# Substitutions in an antibody Fv against the toxin RelE

The target is the addiction module toxin RelE from Alphaproteobacteria.

Target sequence: MRIIWTETARRARQQATAYIAAQNRVAALDVLDEVSRQTILLRDHPEMGRKGRRQGTREFIISRTPFLVVYRYLPKSETIEILHFLHGAQQWPPKR

Starting Fv, numbered sequentially along each chain: VH: QVQLQESGPGLVKPSETLSLTCTVSGFPVSSSDWHWVRQAPGKGLEWLGVIYYSILTYYNTPFTSRLTISVDTSKNQFSLKLSSVTAADTAVYYCARGDQRYFDHWGQGTLVTVSS VL: EIVLTQSPDFQSVTPKEKVTITCRASQSISSELHWYQQKPDQSPKLLIKHASTLESGIPSRFSGSGSGTDFTLTINSLEAEDAATYYCQQGYNAPFTFGQGTKLEIK

Structure prediction before any mutation:
Amino acid sequence: MRIIWTETARRARQQATAYIAAQNRVAALDVLDEVSRQTILLRDHPEMGRKGRRQGTREFIISRTPFLVVYRYLPKSETIEILHFLHGAQQWPPKR
Amino acid sequence: QVQLQESGPGLVKPSETLSLTCTVSGFPVSSSDWHWVRQAPGKGLEWLGVIYYSILTYYNTPFTSRLTISVDTSKNQFSLKLSSVTAADTAVYYCARGDQRYFDHWGQGTLVTVSS
Amino acid sequence: EIVLTQSPDFQSVTPKEKVTITCRASQSISSELHWYQQKPDQSPKLLIKHASTLESGIPSRFSGSGSGTDFTLTINSLEAEDAATYYCQQGYNAPFTFGQGTKLEIK
Repeated sequence: MRIIWTETARRARQQATAYIAAQNRVAALDVLDEVSRQTILLRDHPEMGRKGRRQGTREFIISRTPFLVVYRYLPKSETIEILHFLHGAQQWPPKR
Repeated sequence: QVQLQESGPGLVKPSETLSLTCTVSGFPVSSSDWHWVRQAPGKGLEWLGVIYYSILTYYNTPFTSRLTISVDTSKNQFSLKLSSVTAADTAVYYCARGDQRYFDHWGQGTLVTVSS
Repeated sequence: EIVLTQSPDFQSVTPKEKVTITCRASQSISSELHWYQQKPDQSPKLLIKHASTLESGIPSRFSGSGSGTDFTLTINSLEAEDAATYYCQQGYNAPFTFGQGTKLEIK
């Protein structure tokens, strides 16, 4: 089982990390630890996230952080694809 | 395919600054976690530090006052500078990629000897 | 800092035998324990990630187990090419740390 971060999700993670690090470097390192440690759980439990608001997606809240990931599980390719990295107050999917 | 290669001087005088560069191919240096690890002759592996996404560094405790890790995105490289070196800093230095907190890609390693 | 203690430091082994190497963490690291093989004058090579997941291209005679503080690397039916130094590494918290190494030699 592999975990892939889309470009959108990687950029969002980088931006969130930069924002936190500008204010509190230790907090940024703690968030990186939690994000990494908890997203790896999806490898063993690919359906542990709640069903997402968009069909075919799931949402996994990263405990002890204000963030969540939107992902999909692709069982045929044994892949977890992280589509978005969002602050819990961010609207998802965007209003239409 | 991600590939990493260390380069830099193999000999450094005591009290001077050890400077190494890791050239990354096959992946953007700005989009990953990049690490330096060293190994003194006949000894084990010692983690030195990381740069996350070209923006945030974390250095192992013994090196916090001497170590700098930086990125040059235009050359797709990241670098190590270790100031005030002594004979204890003689080692093979490895660069590595560690996005999921294990090191799946390593450079070949380069021996740096600290000697007069 | 999370200290990893490997056992044994050194082992001389006959080909085809089963080899067990242990790694004990100074605190719980869940399953964030990874194993590397290093042959003389070579870079370390990732064998096992997340305690038990075999890296692509690694022979199936290698396996890993454990969680929390106690972890084991097993080589079922040792081959001559397996003579190397083996390291465990924790990825739970920075600073990331390695065990002191276990050197395997072939009798």

All structures and binding effects here are model predictions, so experiments might show something different.

## Trial 1: light-chain H50Q

Light-chain H50Q ranks worse than the starting design, which remains the current lead. In CDR-L2, H50 rests against target I40 and R43. Glutamine keeps the R43 packing and adds a backbone hydrogen bond to that residue, but loses I40. In this setting, the new bond may not make up for the lost nonpolar contact.

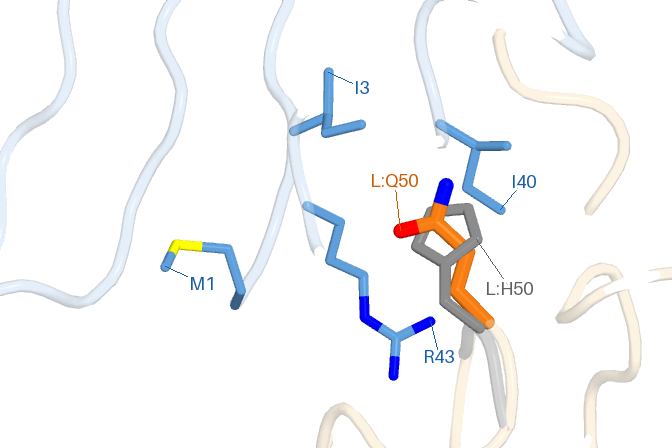
Light-chain H50Q near target M1, I3, I40 and R43, with the old binder laid onto the new pose (old side chain gray, new one orange, target residues blue). In every panel, a dashed line is a polar contact in that particular model; the discussion ignores those that don't recur across predictions.

## Trial 2: heavy-chain R101Y

The calculation strongly disfavors heavy-chain R101Y. This CDR-H3 arginine lies against target D33 and S36, forming a salt bridge with the first and a hydrogen bond with the second. The tyrosine variant has no reliable pose, so its contacts are unknown. A neutral ring probably cannot replace a positive charge facing an aspartate.

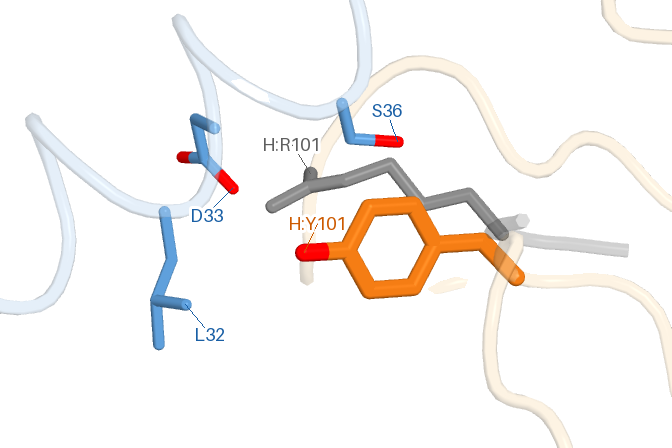
Heavy-chain R101Y with target L32, D33 and S36.

## Trial 3: light-chain N93D

Light-chain N93D ranks far worse. In CDR-L3, N93 hydrogen-bonds to target R37. Aspartate might seem a natural partner for that arginine, yet the variant cannot be placed with confidence. Target D33 lies one helical turn from R37, so repulsion between the two acids is a possible cause.

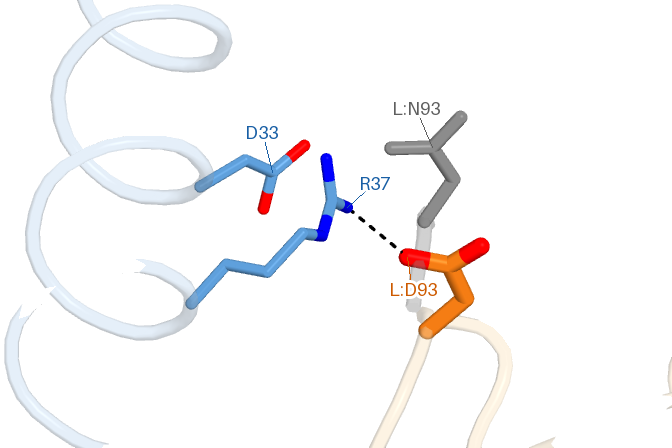
Light-chain N93D with target D33 and R37.

## Trial 4: heavy-chain R101N

Heavy-chain R101N is predicted to destabilize the complex greatly, and no dependable pose emerges. Asparagine can donate hydrogen bonds, but it is neutral and much shorter than arginine. It cannot form the salt bridge with target D33 and may fall short of target S36. Polarity alone seems insufficient here.

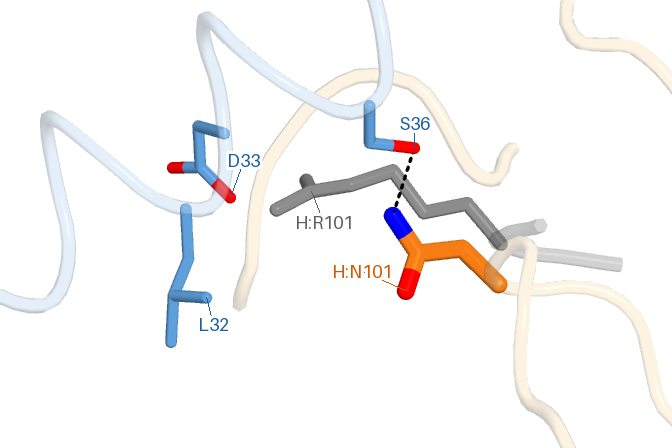
Heavy-chain R101N beside target L32, D33 and S36.

## Trial 5: heavy-chain D99Q

By the score, heavy-chain D99Q is far inferior. D99 in CDR-H3 forms a salt bridge with target R10, which also sits close to the positive heavy-chain R97. With glutamine, the binding geometry becomes uncertain. Removing the acid plausibly costs an attraction and also leaves the two arginines without a countercharge.

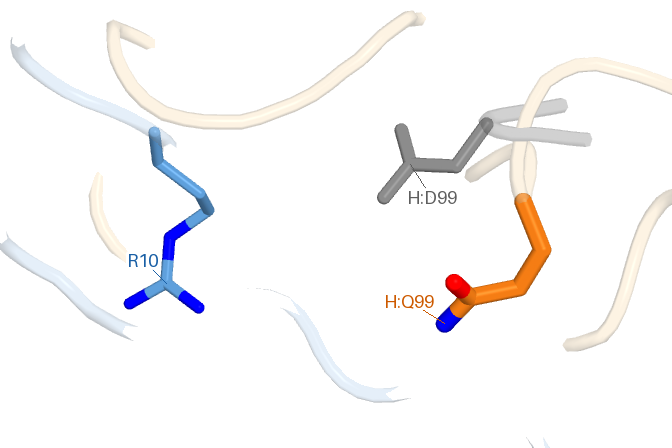
Heavy-chain D99Q with target R10.

## Trial 6: heavy-chain R101T

Heavy-chain R101T ranks far worse, leaving the starting design as the current lead. Short, branched threonine offers target D33 and S36 neither the charge nor the reach of arginine, and the variant has no trustworthy pose. An aromatic ring, an amide and a small alcohol all fare poorly here, which suggests a need for a long, positive side chain.

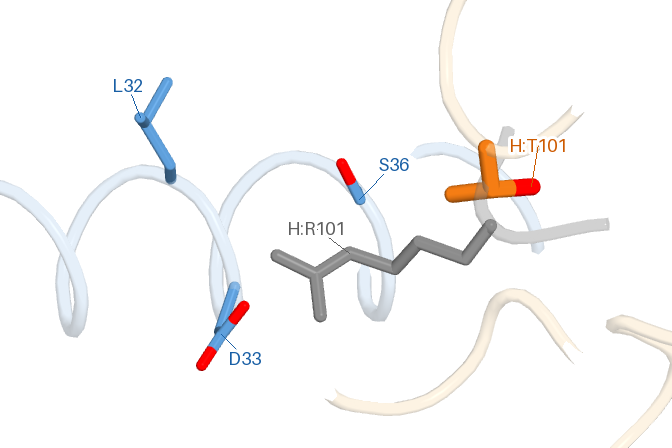
Heavy-chain R101T near target L32, D33 and S36.

## Trial 7: heavy-chain P28S

The calculation favors heavy-chain P28S, and this variant becomes the current lead. Neither proline nor serine at this CDR-H1 position makes a lasting contact with the target. Elsewhere, light-chain H50 gains a backbone hydrogen bond to target R43. Releasing proline's constraint on the backbone may help the loop settle, but no direct contact explains the gain.

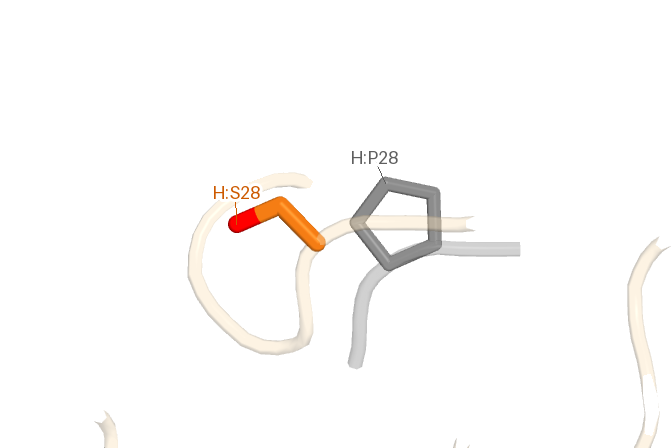
Heavy-chain P28S, with no target residue close enough to be drawn.

## Trial 8: light-chain S31K

Light-chain S31K ranks worse than the current lead. In CDR-L1, serine only grazes target R43, whereas lysine forms a salt bridge with target D44. Meanwhile, light-chain H50 trades its backbone hydrogen bond to R43 for another hydrogen bond to the same residue. The new charge pair may not repay the cost of ordering a flexible lysine near a positive arginine.

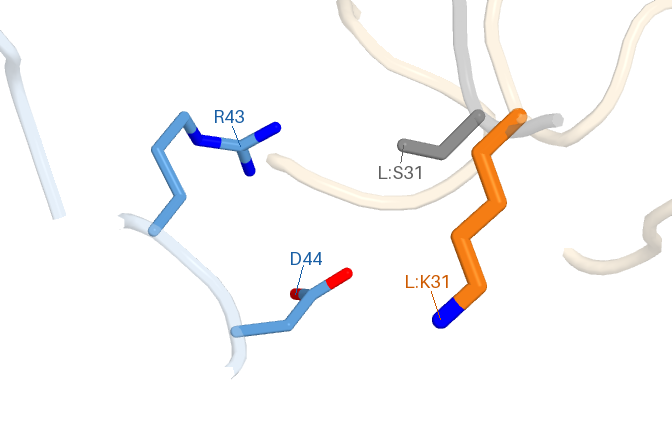
Light-chain S31K with target R43 and D44.

## Trial 9: light-chain Y92Q

A large destabilization of the complex is predicted for light-chain Y92Q. The CDR-L3 tyrosine lies against target R37, while the glutamine variant cannot be positioned reliably. An aromatic ring gives arginine a broad, flat surface to rest on, which a flexible amide probably cannot supply.

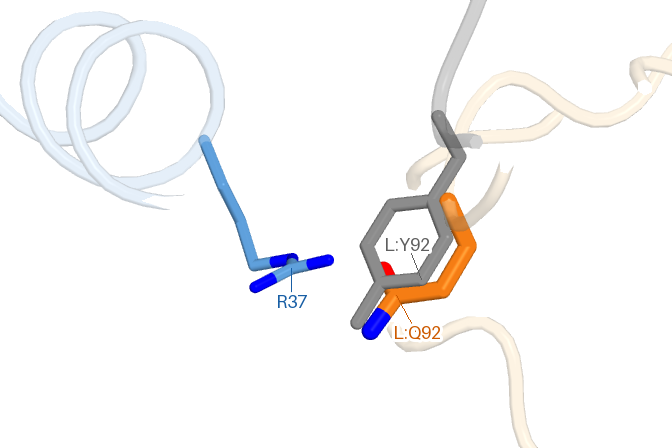
Light-chain Y92Q with target R37.

## Trial 10: light-chain N93Q

Light-chain N93Q ranks about the same and is not carried forward. The hydrogen bond from asparagine to target R37 gives way to a glancing contact, so that bond appears dispensable. Since a neutral amide is tolerated, the poor result for N93D more likely reflects the added negative charge than a lost bond.

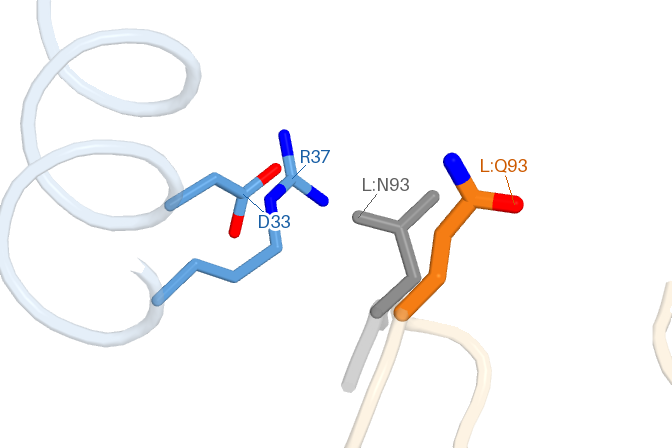
Light-chain N93Q beside target D33 and R37.

## Trial 11: heavy-chain Y53G

Heavy-chain Y53G is superior by the score and joins P28S in the current lead. The CDR-H2 tyrosine packs against target R13 and Q14, hydrogen-bonds to R13, and makes a backbone hydrogen bond to Q14. Glycine retains only the backbone bond.

Other contacts also disappear: heavy-chain I55 leaves target T17, heavy-chain R101 loses its hydrogen bond to target S36, and light-chain H50 loses its backbone bond to target R43. These losses do not explain the improvement. Glycine may relieve crowding or allow a loop shape that better suits the target helix.

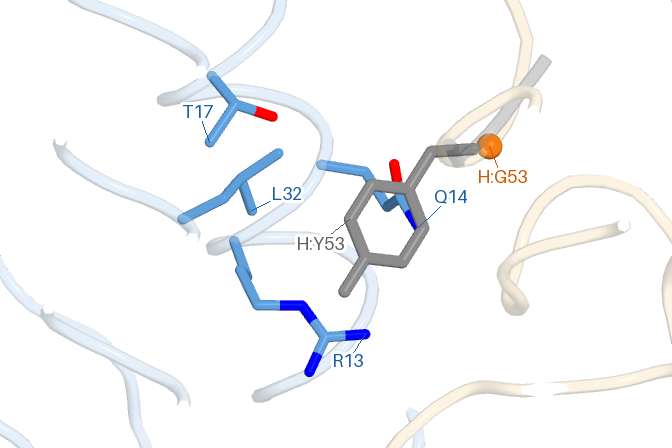
Heavy-chain Y53G with target R13, Q14, T17 and L32.

## Trial 12: light-chain H50Q

On the heavy-chain P28S+Y53G background, light-chain H50Q leaves the ranking essentially unchanged and is not kept. Glutamine preserves histidine's packing against both target I40 and R43 and adds a backbone hydrogen bond to R43. Retaining I40 may be why the penalty seen in trial 1 is absent, although the extra bond brings no clear advantage.

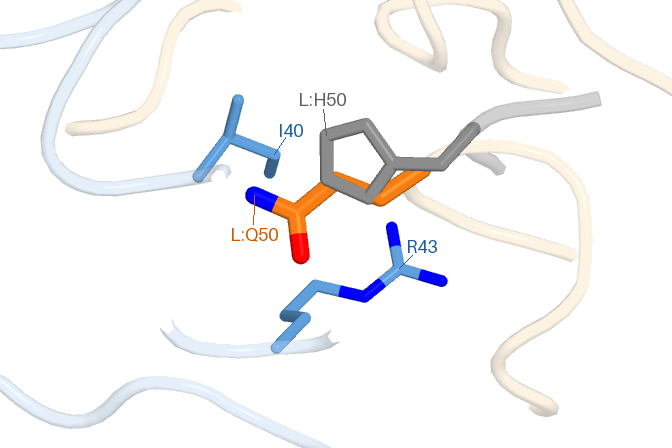
Light-chain H50Q with target I40 and R43.

## Trial 13: heavy-chain I55V

Heavy-chain I55V is predicted to stabilize the complex and enters the current lead. Both residues at this CDR-H2 position sit against target A18, so the contacts do not distinguish them. Valine keeps the branched, hydrophobic character with one carbon fewer, and may fit more comfortably against the shallow surface that an alanine presents.

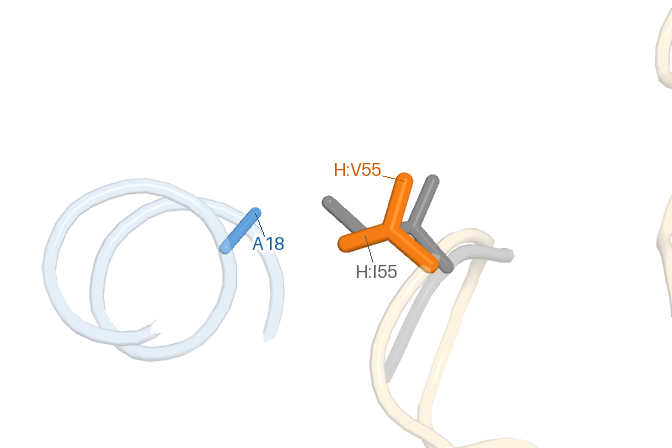
Heavy-chain I55V with target A18.

## Trial 14: light-chain H50Q

Added to heavy-chain P28S+Y53G+I55V, light-chain H50Q ranks better and is carried forward. Glutamine again keeps the packing against target I40 and R43 and adds the backbone hydrogen bond to R43. This time its neighbors also adjust: light-chain E32 gives up contact with target I40 and hydrogen-bonds to target S36, while light-chain T53 bonds to the backbone of target M1.

Since the glutamine's own contacts match those in trial 12, the benefit may come from these surrounding changes. The same substitution can rank differently as the rest of the binder changes.

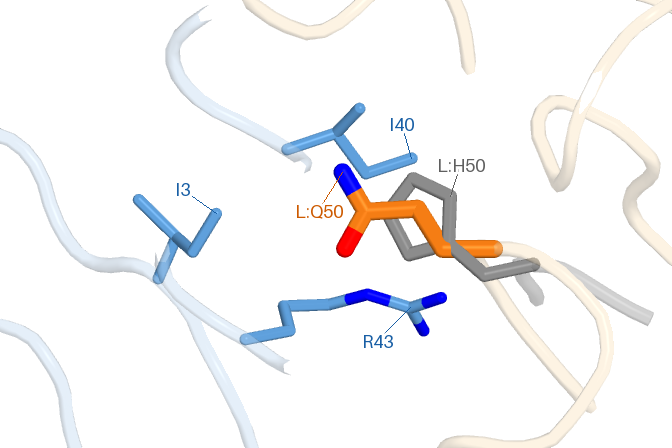
Light-chain H50Q near target I3, I40 and R43.

## Trial 15: heavy-chain L56M

Heavy-chain L56M is strongly disfavored by the calculation. In CDR-H2, leucine nestles among target A21, R25, A28 and L29, and methionine keeps all but R25. Packing is also lost between heavy-chain Y52 and target L29, heavy-chain Q100 and target I3, and light-chain Q50 and target R43. In addition, light-chain K49 comes near the like-charged target R2. Leucine's branched shape may seat the whole Fv in a way that unbranched methionine does not.

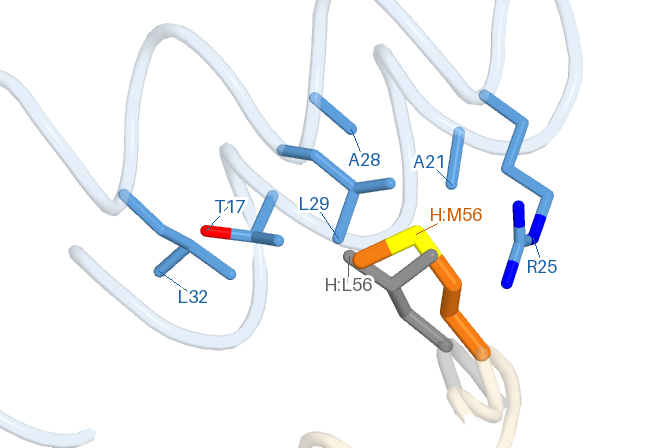
Heavy-chain L56M with target T17, A21, R25, A28, L29 and L32.

## Trial 16: heavy-chain Y102W

With heavy-chain Y102W, the design ranks far worse. Neither ring at this CDR-H3 position touches the target consistently, so the effect is probably indirect. Heavy-chain Q100 loses its packing against target I3, light-chain T53 loses its bond to target M1, and light-chain E32 moves from target S36 back to I40. The larger indole may disturb the arrangement of CDR-H3 and the adjacent light chain.

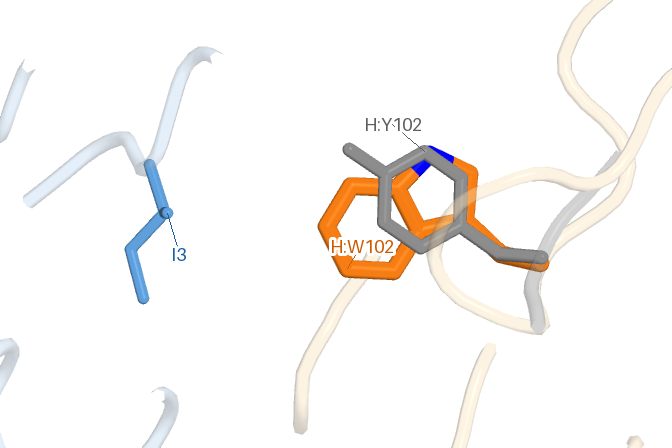
Heavy-chain Y102W with target I3.

## Trial 17: heavy-chain Y52L

Heavy-chain Y52L is far inferior by the score. The CDR-H2 tyrosine covers target L29 and L32, a hydrophobic patch on a helix, whereas the leucine variant yields no convincing pose. Leucine is also hydrophobic, so the likely loss is the reach and flat shape of the ring.

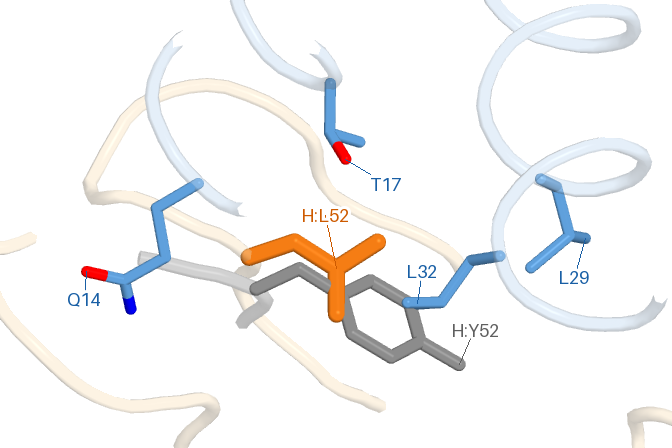
Heavy-chain Y52L with target Q14, T17, L29 and L32.

## Trial 18: heavy-chain S31R

Heavy-chain S31R is predicted to destabilize the complex severely, and the current lead stands. This CDR-H1 serine hydrogen-bonds to target E7. Arginine could in principle pair with that glutamate, but the variant's placement is unresolved. It may be too bulky for the site, or be repelled by target R10 and R11 on the same helix.

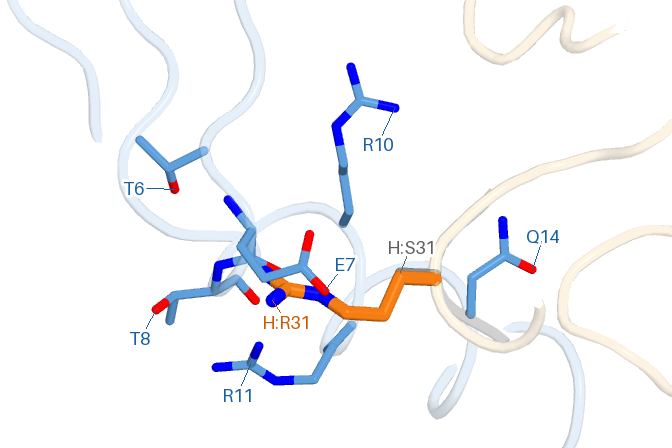
Heavy-chain S31R, laid onto the earlier design's pose, with target T6, E7, T8, R10, R11 and Q14.

## The final design and what the predictions favor

The best design overall comes from trial 14 and combines heavy-chain P28S+Y53G+I55V with light-chain H50Q. It ranks far better than the start, and its interface is predicted with confidence.

Final sequence: VH: QVQLQESGPGLVKPSETLSLTCTVSGFSVSSSDWHWVRQAPGKGLEWLGVIYGSVLTYYNTPFTSRLTISVDTSKNQFSLKLSSVTAADTAVYYCARGDQRYFDHWGQGTLVTVSS VL: EIVLTQSPDFQSVTPKEKVTITCRASQSISSELHWYQQKPDQSPKLLIKQASTLESGIPSRFSGSGSGTDFTLTINSLEAEDAATYYCQQGYNAPFTFGQGTKLEIK

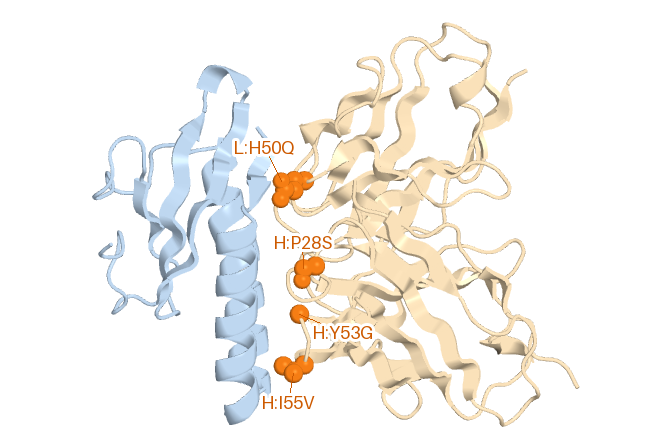
The final complex, with the target pale blue, the binder pale orange and the side chains that differ from the start as orange spheres.

The predictions favor complementary charges in CDR-H3: an acid at heavy-chain 99 facing target R10 and R13, and arginine at heavy-chain 101 facing target D33. They also favor closely matched shapes, with heavy-chain Y52 and L56 on the hydrophobic patch around target L29, and the ring of light-chain Y92 against target R37.

Around these anchors, small residues are preferred: serine at heavy-chain 28 and 31, glycine at heavy-chain 53 and valine at heavy-chain 55. Glutamine at light-chain 50 suits target I40 and R43 once the three heavy-chain substitutions are present, and light-chain 93 accepts either neutral amide.

The predictions argue against neutralizing heavy-chain D99 or R101, replacing the rings of heavy-chain Y52 or light-chain Y92, putting methionine at heavy-chain 56, or enlarging heavy-chain Y102. They also disfavor a long, positive side chain at position 31 of either chain and an acid at light-chain 93, even though an opposite charge on the target lies nearby in each case.